A single aspartate is the only acidic residue on a target surface that otherwise offers basic, polar and hydrophobic side chains, spread over strands, loops and a helical stretch. The target is a Ground-like domain-containing protein from Onchocercidae, possibly just one domain of it, and the binder is a 78-residue minibinder.

Target sequence: MRKVIIQNIHSNPSTAKRKIQLAMRNKFSGFIDTVCSTKPFNYLINSDLYCEVQQHNITCLVFRQAIR

Starting binder: GRSLTVSLDGDEITIDFEQDGVSVSIPIPSKEDSNKKIVLEFEDGVYPFEIKKKGNILTLTVPGDDPNSTEEIEIELN

Predicted starting complex, target first:
């Protein structure tokens, strides 16, 4: 999970989010949510699979919601 | 005010706040009466994102123009 985020992270949050979301759907089952932001943020999620990466002044969080 | 872009791309919803540099992608639930909620806390406030699906109608609750405000957007699915 972390490698895929690092490989697709971009300085533009919208571009990074789209690339990461597509790559995650190819590798993991379930509903994958992606958040990318140039601002730091905290989060409250119910997830059994998540990863946060910060690079190039952008933070991306990827997670699979545990509730269907 | 704040510029908000909502787009549908297949089975996911993209919400972009270009002025704030925030981008969120949320998959559309496949089952009726499903809801998803994500709460992000930024330095300028709390950004709740909620998606409810009822039939072919999605109701999105997103951050509004003012801090701590929200707006609802309805989207019809095909």
């Amino acid at each position: 999970m972390r490698k895929v985020i690092i490989q697709n992270i971009h300085s533009n949050p919208s571009t990074a989010k789209r690339k990461i979301q597509l790559a995650m759907r190819n590798k993991f089952s379930g509903f994958i949510d992606t958040v990318c932001s140039t601002k730091p943020f905290n989060y409250l999620i119910n997830s059994d699979l998540y990863c946060e990466v910060q690079q190039h002044n952008i933070t991306c969080l990827v997670f699979r919601q545990a509730i269907r | 005010g704040r510029s908000l872009t909502v787009s549908l791309d297949g089975d996911e919803i993209t919400i972009d706040f270009e002025q704030d540099g925030v981008s969120v992608s949320i998959p559309i639930p496949s089952k009726e009466d499903s809801n998803k909620k994500i709460v992000l806390e930024f330095e300028d406030g709390v950004y709740p994102f909620e998606i409810k699906k009822k039939g072919n109608i999605l109701t999105l609750t997103v951050p509004g123009d003012d801090p701590n405000s929200t707006e609802e957007i309805e989207i019809e699915l095909n």

Every structure and every effect on binding described here comes from computation, not from experiment. Each trial mutates the best binder so far, called the template, and is compared with it. The first template is the starting design, which has no reliably predicted position on the target, so its residues have no contacts we can trust.

Trial 1 makes Val39→Ile, adding one carbon to a side chain in the binder's fourth strand. The variant's predicted affinity is about level with the template's. Its placement remains uncertain, and the template stays.

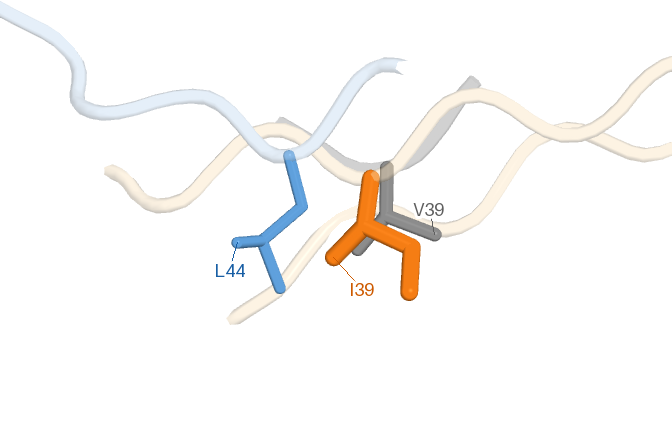
Val39→Ile near target Leu44, with the old side chain in gray, the new one in orange and the target's residues in blue. Dashes in these pictures mark polar contacts in a single prediction; a bond that most other predictions lack is treated as absent in the text.

Trial 2 makes Pro27→Ala in the third strand. Predicted binding afterward is about the same. Alanine restores the backbone NH that proline lacks, but that alone does not settle the binder onto the target.

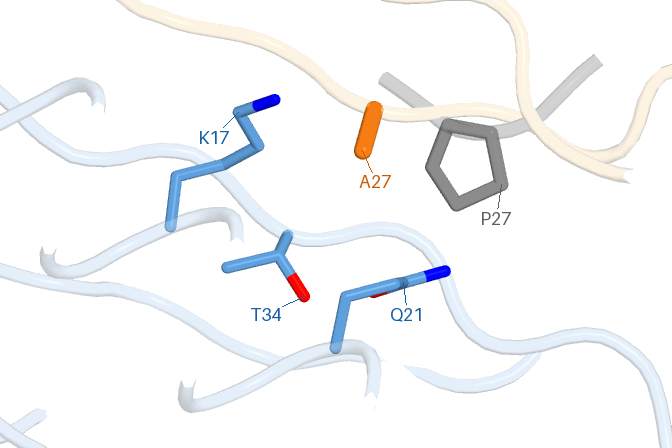
Pro27→Ala near target Lys17, Gln21 and Thr34, with the old binder superimposed on the new pose.

Trial 3, Tyr47→Phe, removes a hydroxyl in the fifth strand. It leaves the binder's modelled hold on the target much as it was, still without a dependable pose.

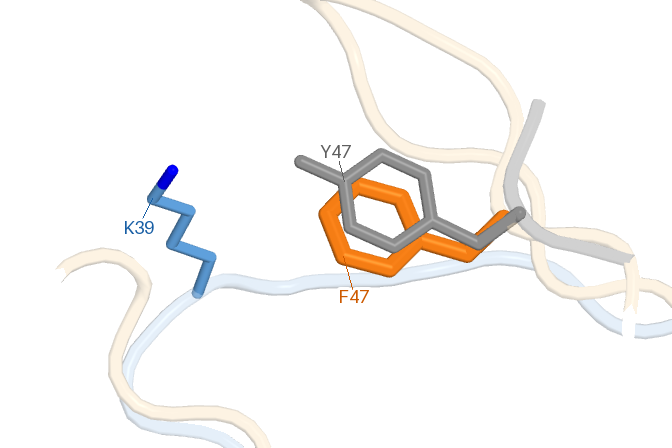
Tyr47→Phe near target Lys39.

Trial 4, Phe42→His, puts a smaller, more polar ring in the fourth strand. This renders the binder less sticky in the prediction. With neither version reliably placed, contacts cannot explain the loss.

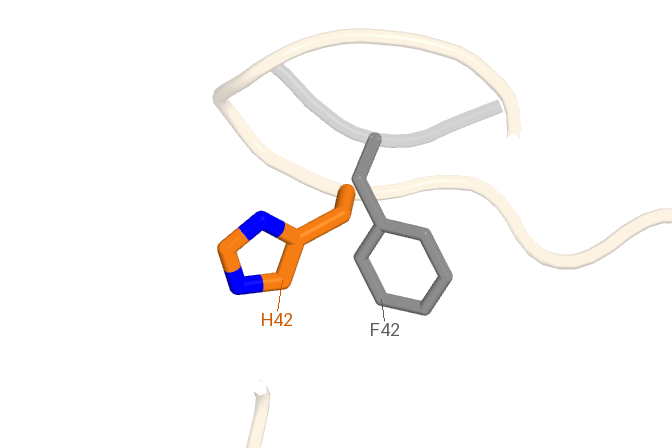
Phe42→His, with the old binder superimposed on the new pose and no target residue close enough to draw.

Trial 5 pairs Ser25→Met in the third strand with Ser30→Glu in a loop. Together they do not appreciably alter predicted binding. The pose stays unresolved, so we learn little about either position.

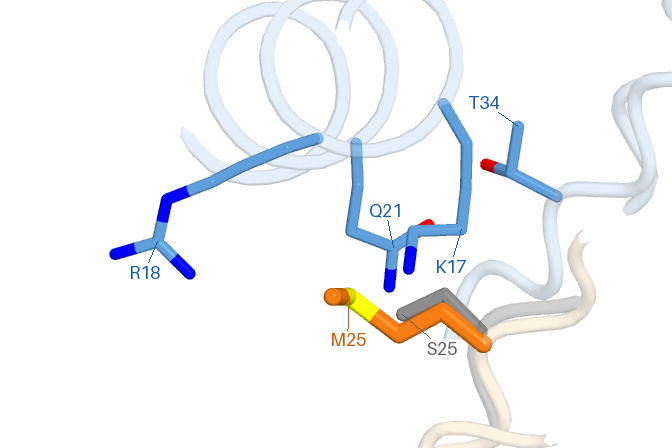
Ser25→Met near target Lys17, Arg18, Gln21 and Thr34.

Trial 6, Glu41→Lys, reverses a charge in the fourth strand. The variant shows a loss of predicted affinity. Again there is no trustworthy interface to interpret, and the starting design remains the template.

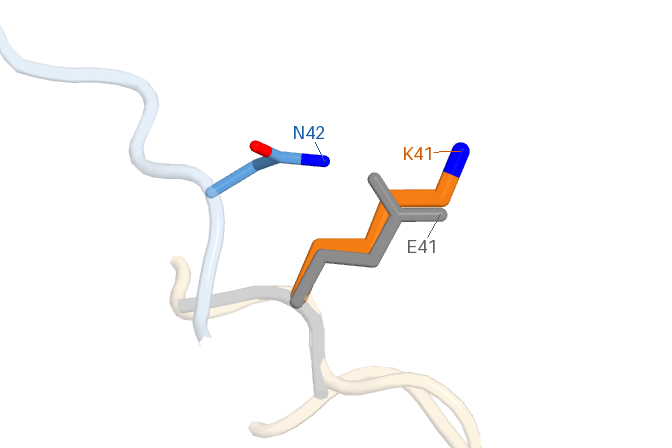
Glu41→Lys near target Asn42.

Trial 7 makes Pro27→Arg, replacing the third strand's compact ring with a long, basic side chain. Predicted binding is far stronger, and the binder now takes a well-defined position. Arg27 lies against target Gln21, Arg25 and Phe31, and forms a backbone hydrogen bond to target Asp33. Alanine also freed the backbone here and changed little, so the long side chain probably matters, covering enough surface to outweigh the nearby like charge of target Arg25. This variant becomes the template.

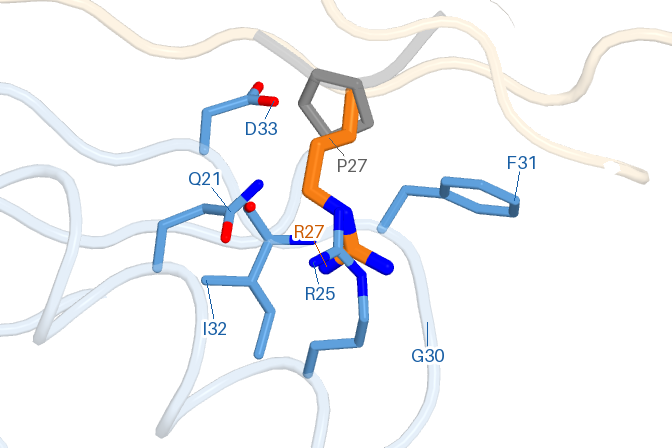
Pro27→Arg among target Gln21, Arg25, Gly30, Phe31, Ile32 and Asp33.

Trial 8 makes Gly21→Ile in a loop where the glycine shares a backbone-to-backbone hydrogen bond with target Thr38. The modelled hold becomes far looser. Ile21 keeps that bond, adds a backbone hydrogen bond to target Ser37 and touches target Lys39, but contacts shift elsewhere. Binder Asp16 loses its salt bridge to target Lys17, Glu18 its hydrogen bond to target Ser14, and Glu12 its contact with target Phe31. New contacts, including a salt bridge from binder Asp11 to target Arg25, evidently do not compensate. Glycine can adopt backbone angles that other residues resist, and this loop may need them.

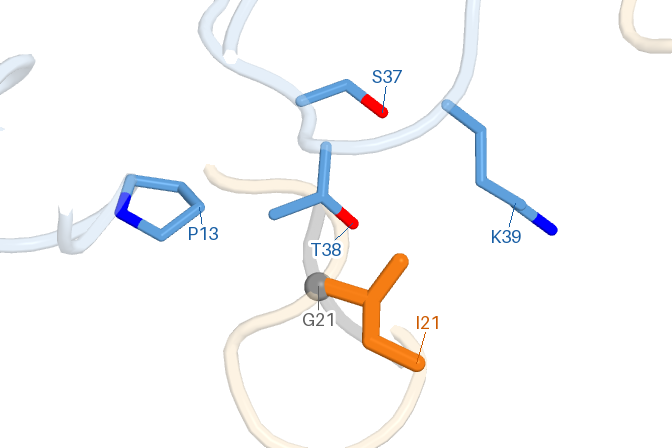
Gly21→Ile near target Pro13, Ser37, Thr38 and Lys39.

Trial 9 combines Gly21→Ser with Phe42→Gln. The glycine bonds to target Thr38, while the phenylalanine rests against target Ser37, Lys39 and Phe41. The pair renders the binder far less sticky in the model. Ser21 keeps the backbone bond, and Gln42 hydrogen-bonds to Ser37 and still touches Phe41, but no longer Lys39. The same three second-strand contacts vanish as with Ile21, which casts suspicion on the loss of glycine, though the two mutations cannot be separated.

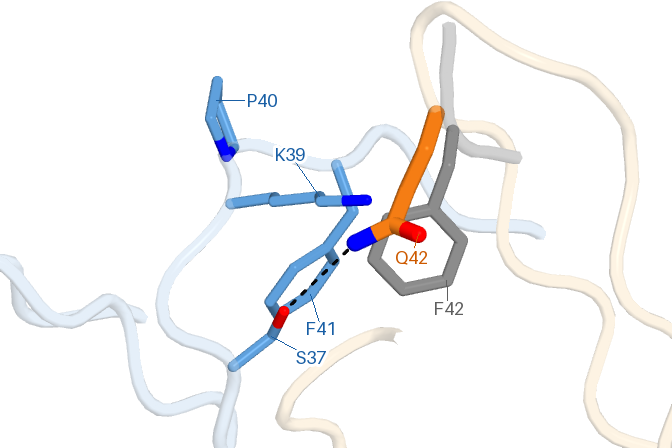
Phe42→Gln near target Ser37, Lys39, Pro40 and Phe41.

Trial 10 brings Glu18→Asn and Ile38→Arg. Glu18 hydrogen-bonds to target Ser14 and forms a salt bridge with target Lys17, and Ile38 sits against target Phe63. In this binder, the pair reduces predicted binding. Asn18 keeps the hydrogen bond but, being neutral, loses the bridge. Arg38 still touches Phe63 and adds contact with target Ile45, a salt bridge to target Asp33 and a hydrogen bond to target Gln65, while binder Lys36 and Lys37 lose contacts with Gln65. The lost bridge or the cost of placing a charge on a hydrophobic patch could be responsible.

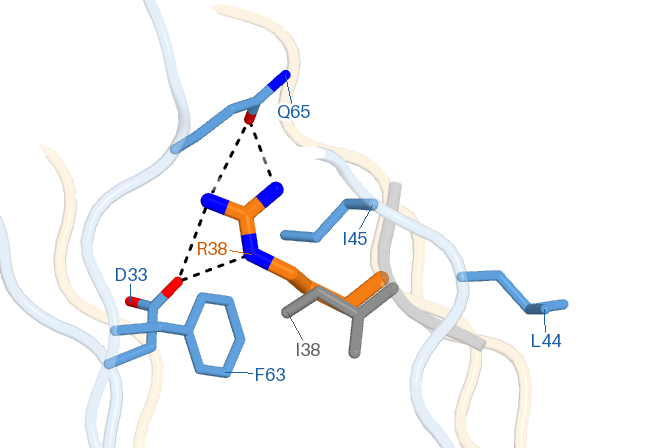
Ile38→Arg near target Asp33, Leu44, Ile45, Phe63 and Gln65.

Trial 11 makes Lys37→Glu, where the lysine has a backbone hydrogen bond to target Gln65. Predicted affinity stays about level. Glu37 keeps the bond, and the side chain probably points away from the target, so its charge matters little. The template is unchanged.

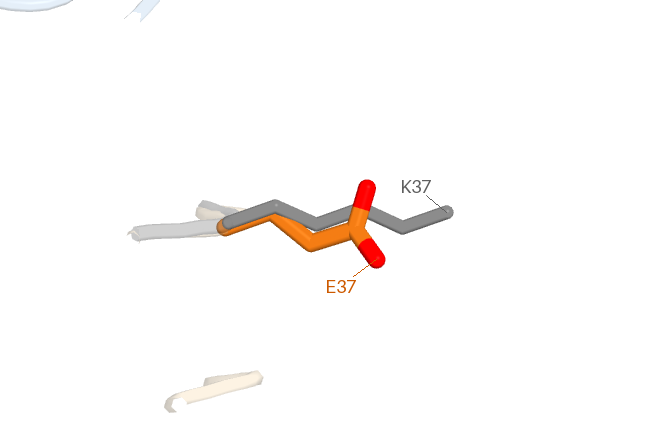
Lys37→Glu, with no target residue close enough to draw.

Trial 12 repeats Val39→Ile, now in a template where the valine both touches target Leu44 and pairs with its backbone. Predicted binding is about the same. Isoleucine preserves both interactions, as suits another branched, strand-favoring residue, and binder Lys37 loses its bond to target Gln65 at no evident cost. Valine stays.

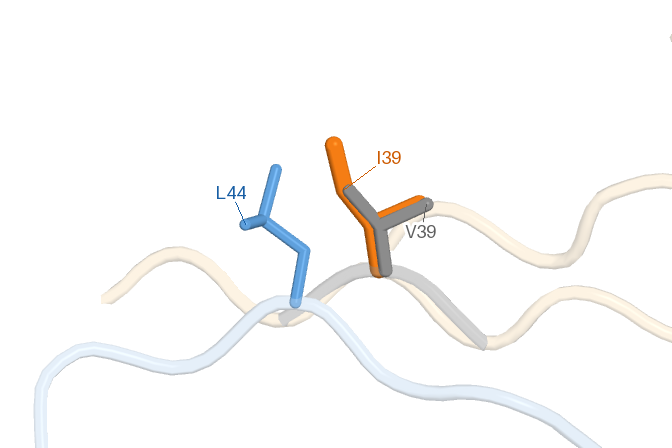
Val39→Ile beside target Leu44.

Trial 13 makes Gly21→Glu at the loop position bonded to target Thr38. It leaves the predicted hold far looser. Glu21 keeps the backbone bond and gains a salt bridge to target Lys39, yet binder Glu12, Asp16 and Glu18 lose the same contacts as before. Hydrophobic, small polar and acidic replacements have all come with this shift, suggesting that having any side chain here is the problem.

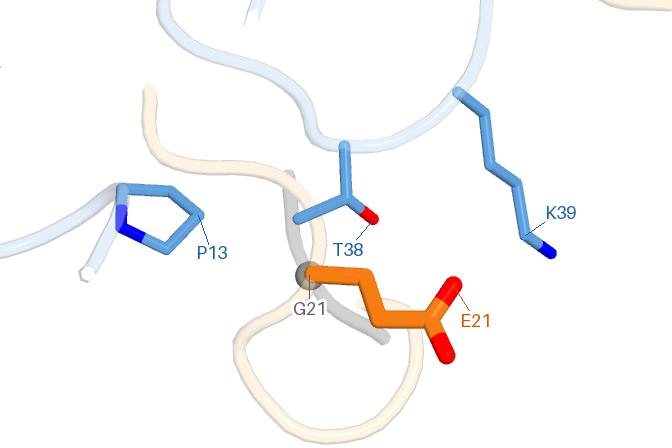
Gly21→Glu near target Pro13, Thr38 and Lys39.

Trial 14 makes Ile26→Lys, where the isoleucine lies against target Asp33. The binder is predicted to be less sticky. Lys26 forms a salt bridge with Asp33, but binder Lys36 loses its own, and binder Glu41 loses side-chain contact with target Asn42. One bridge merely replaces another, and lysine may support the strand less well than isoleucine.

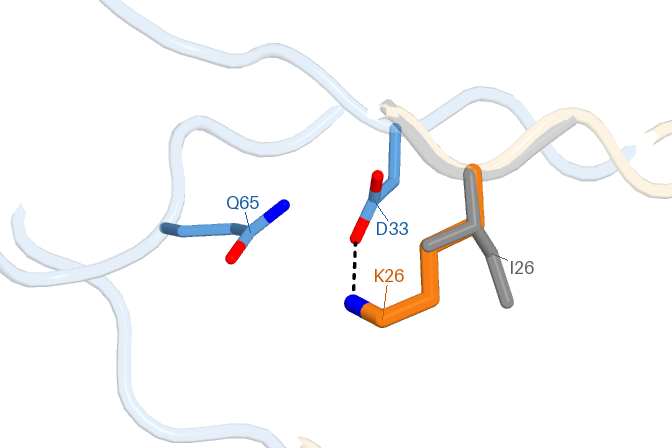
Ile26→Lys near target Asp33 and Gln65.

Trial 15 combines Gln19→Leu with Lys36→Glu. Gln19 has no consistent target contact, whereas Lys36 touches target Asp33 and Gln65 and forms a salt bridge with the former. The pair boosts predicted binding. Leu19 also makes no lasting contact. Glu36 brings a like charge close to Asp33 but hydrogen-bonds to Gln65, and a backbone bond to Gln65 now comes from binder Arg27 instead of Lys37. Better bonding around Gln65 may explain the gain, or leucine may stabilize the binder's second strand; neither mutation is tested alone. Both enter the template.

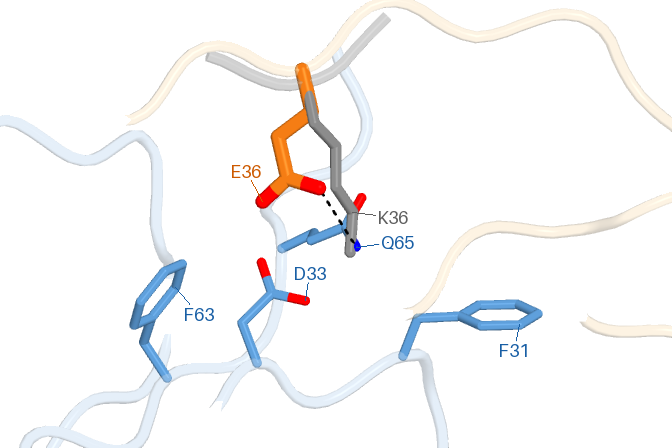
Lys36→Glu near target Phe31, Asp33, Phe63 and Gln65.

Trial 16 makes Asp20→Gly and Val22→Tyr, on either side of Gly21. Asp20 only grazes target Thr38 and Lys39, and Val22 is in similarly light contact with target Cys36, Ser37 and Lys39. The variant suffers a large loss of predicted affinity. Gly20 has no stable contact, and Tyr22 leans on Ser37. These small changes hardly explain the drop, though a floppier loop or a bulky ring could disturb the turn.

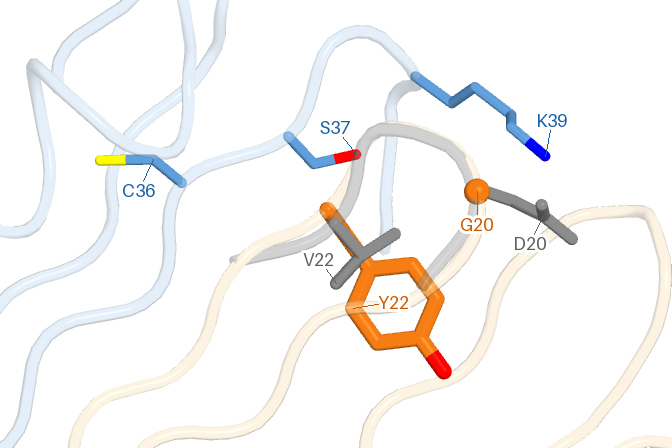
Val22→Tyr and Asp20→Gly near target Cys36, Ser37 and Lys39.

Trial 17 makes Leu40→Gln, where the leucine nestles against target Val35 and Phe41. Predicted binding is far weaker. Gln40 only brushes those two and target Asn42, while binder Val39 and Glu41 lose their packing against target Leu44 and Asn42. A polar amide probably suits this hydrophobic patch poorly, loosening the neighboring stretch of strand.

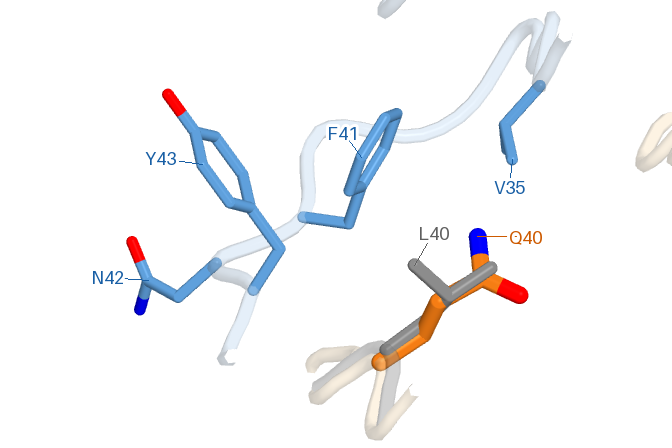
Leu40→Gln near target Val35, Phe41, Asn42 and Tyr43.

Trial 18, Leu40→Met, changes the same leucine over target Val35 and Phe41. The modelled hold is looser, though the loss is smaller than with glutamine. Met40 keeps both contacts, so hydrophobicity seems to meet part of the requirement, with leucine's branched, less flexible shape perhaps supplying the rest.

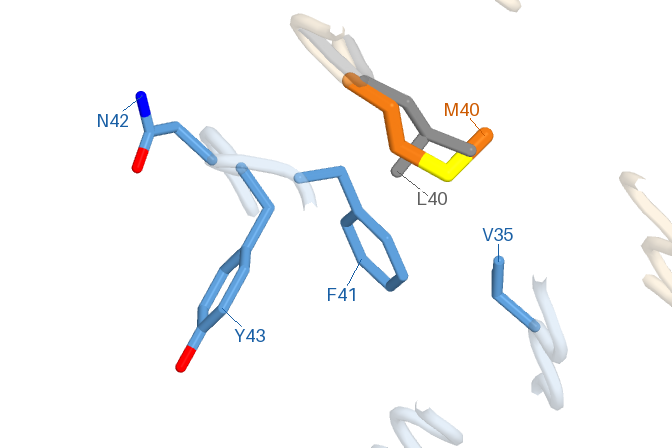
Leu40→Met near target Val35, Phe41, Asn42 and Tyr43.

Trial 19 makes Val24→Gln in the third strand, where the valine also touches target Val35. This renders the binder far less sticky in the prediction. Gln24 has no persistent target contact. As at position 40, a polar side chain seems a poor partner for Val35.

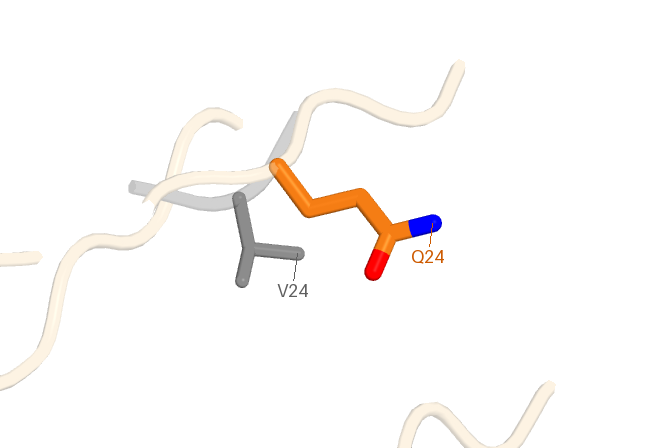
Val24→Gln, with the old binder superimposed on the new pose and no target residue close enough to draw.

The best design overall is the template from trial 15, carrying Gln19→Leu, Pro27→Arg and Lys36→Glu. It is predicted to bind far better than the start, with a confidently modelled interface.

Final binder: GRSLTVSLDGDEITIDFELDGVSVSIRIPSKEDSNEKIVLEFEDGVYPFEIKKKGNILTLTVPGDDPNSTEEIEIELN

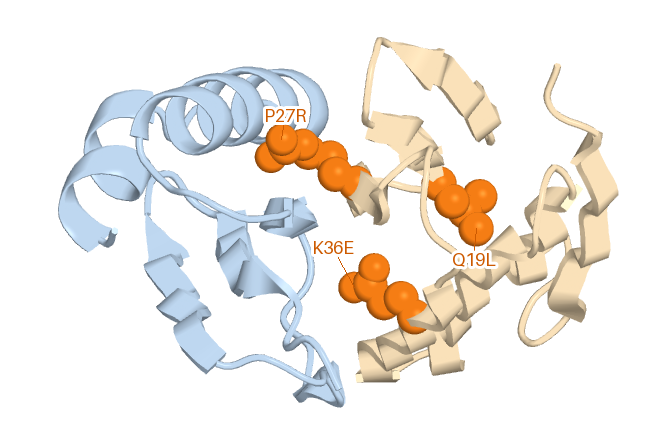
The whole final complex, with the target in pale blue, the binder in pale orange and side chains that differ from the start as orange spheres.

The predictions favor a binder that pairs backbones with this target along two strands. Binder Gly21, Ser23 and Ser25 bond to target Thr38, Cys36 and Thr34, while binder Val39 and Glu41 bond to target Leu44 and Asn42. Between these run hydrophobic contacts: Val24 and Leu40 on target Val35, Leu40 and Phe42 on target Phe41, and Ile38 on target Phe63. Acidic side chains face the helical region, with Glu12 bridging to target Arg25, and Asp16 and Glu18 to target Lys17, although none of these is tested alone.

The favored choices are a long arginine at binder position 27, reaching across target Gln21, Arg25 and Phe31, glycine at 21, valine at 24, isoleucine at 26 and leucine at 40. Glu36 bonded to target Gln65 is favored in company with Leu19. Position 39 accepts valine or isoleucine, and position 37 either charge. The predictions argue against a side chain at 21, polar residues facing target Val35, and changing both neighbors of Gly21 as tried here. They also warn against chasing salt bridges, since every variant whose new side chain forms one with target Asp33 or Lys39 is predicted to bind less well than its template.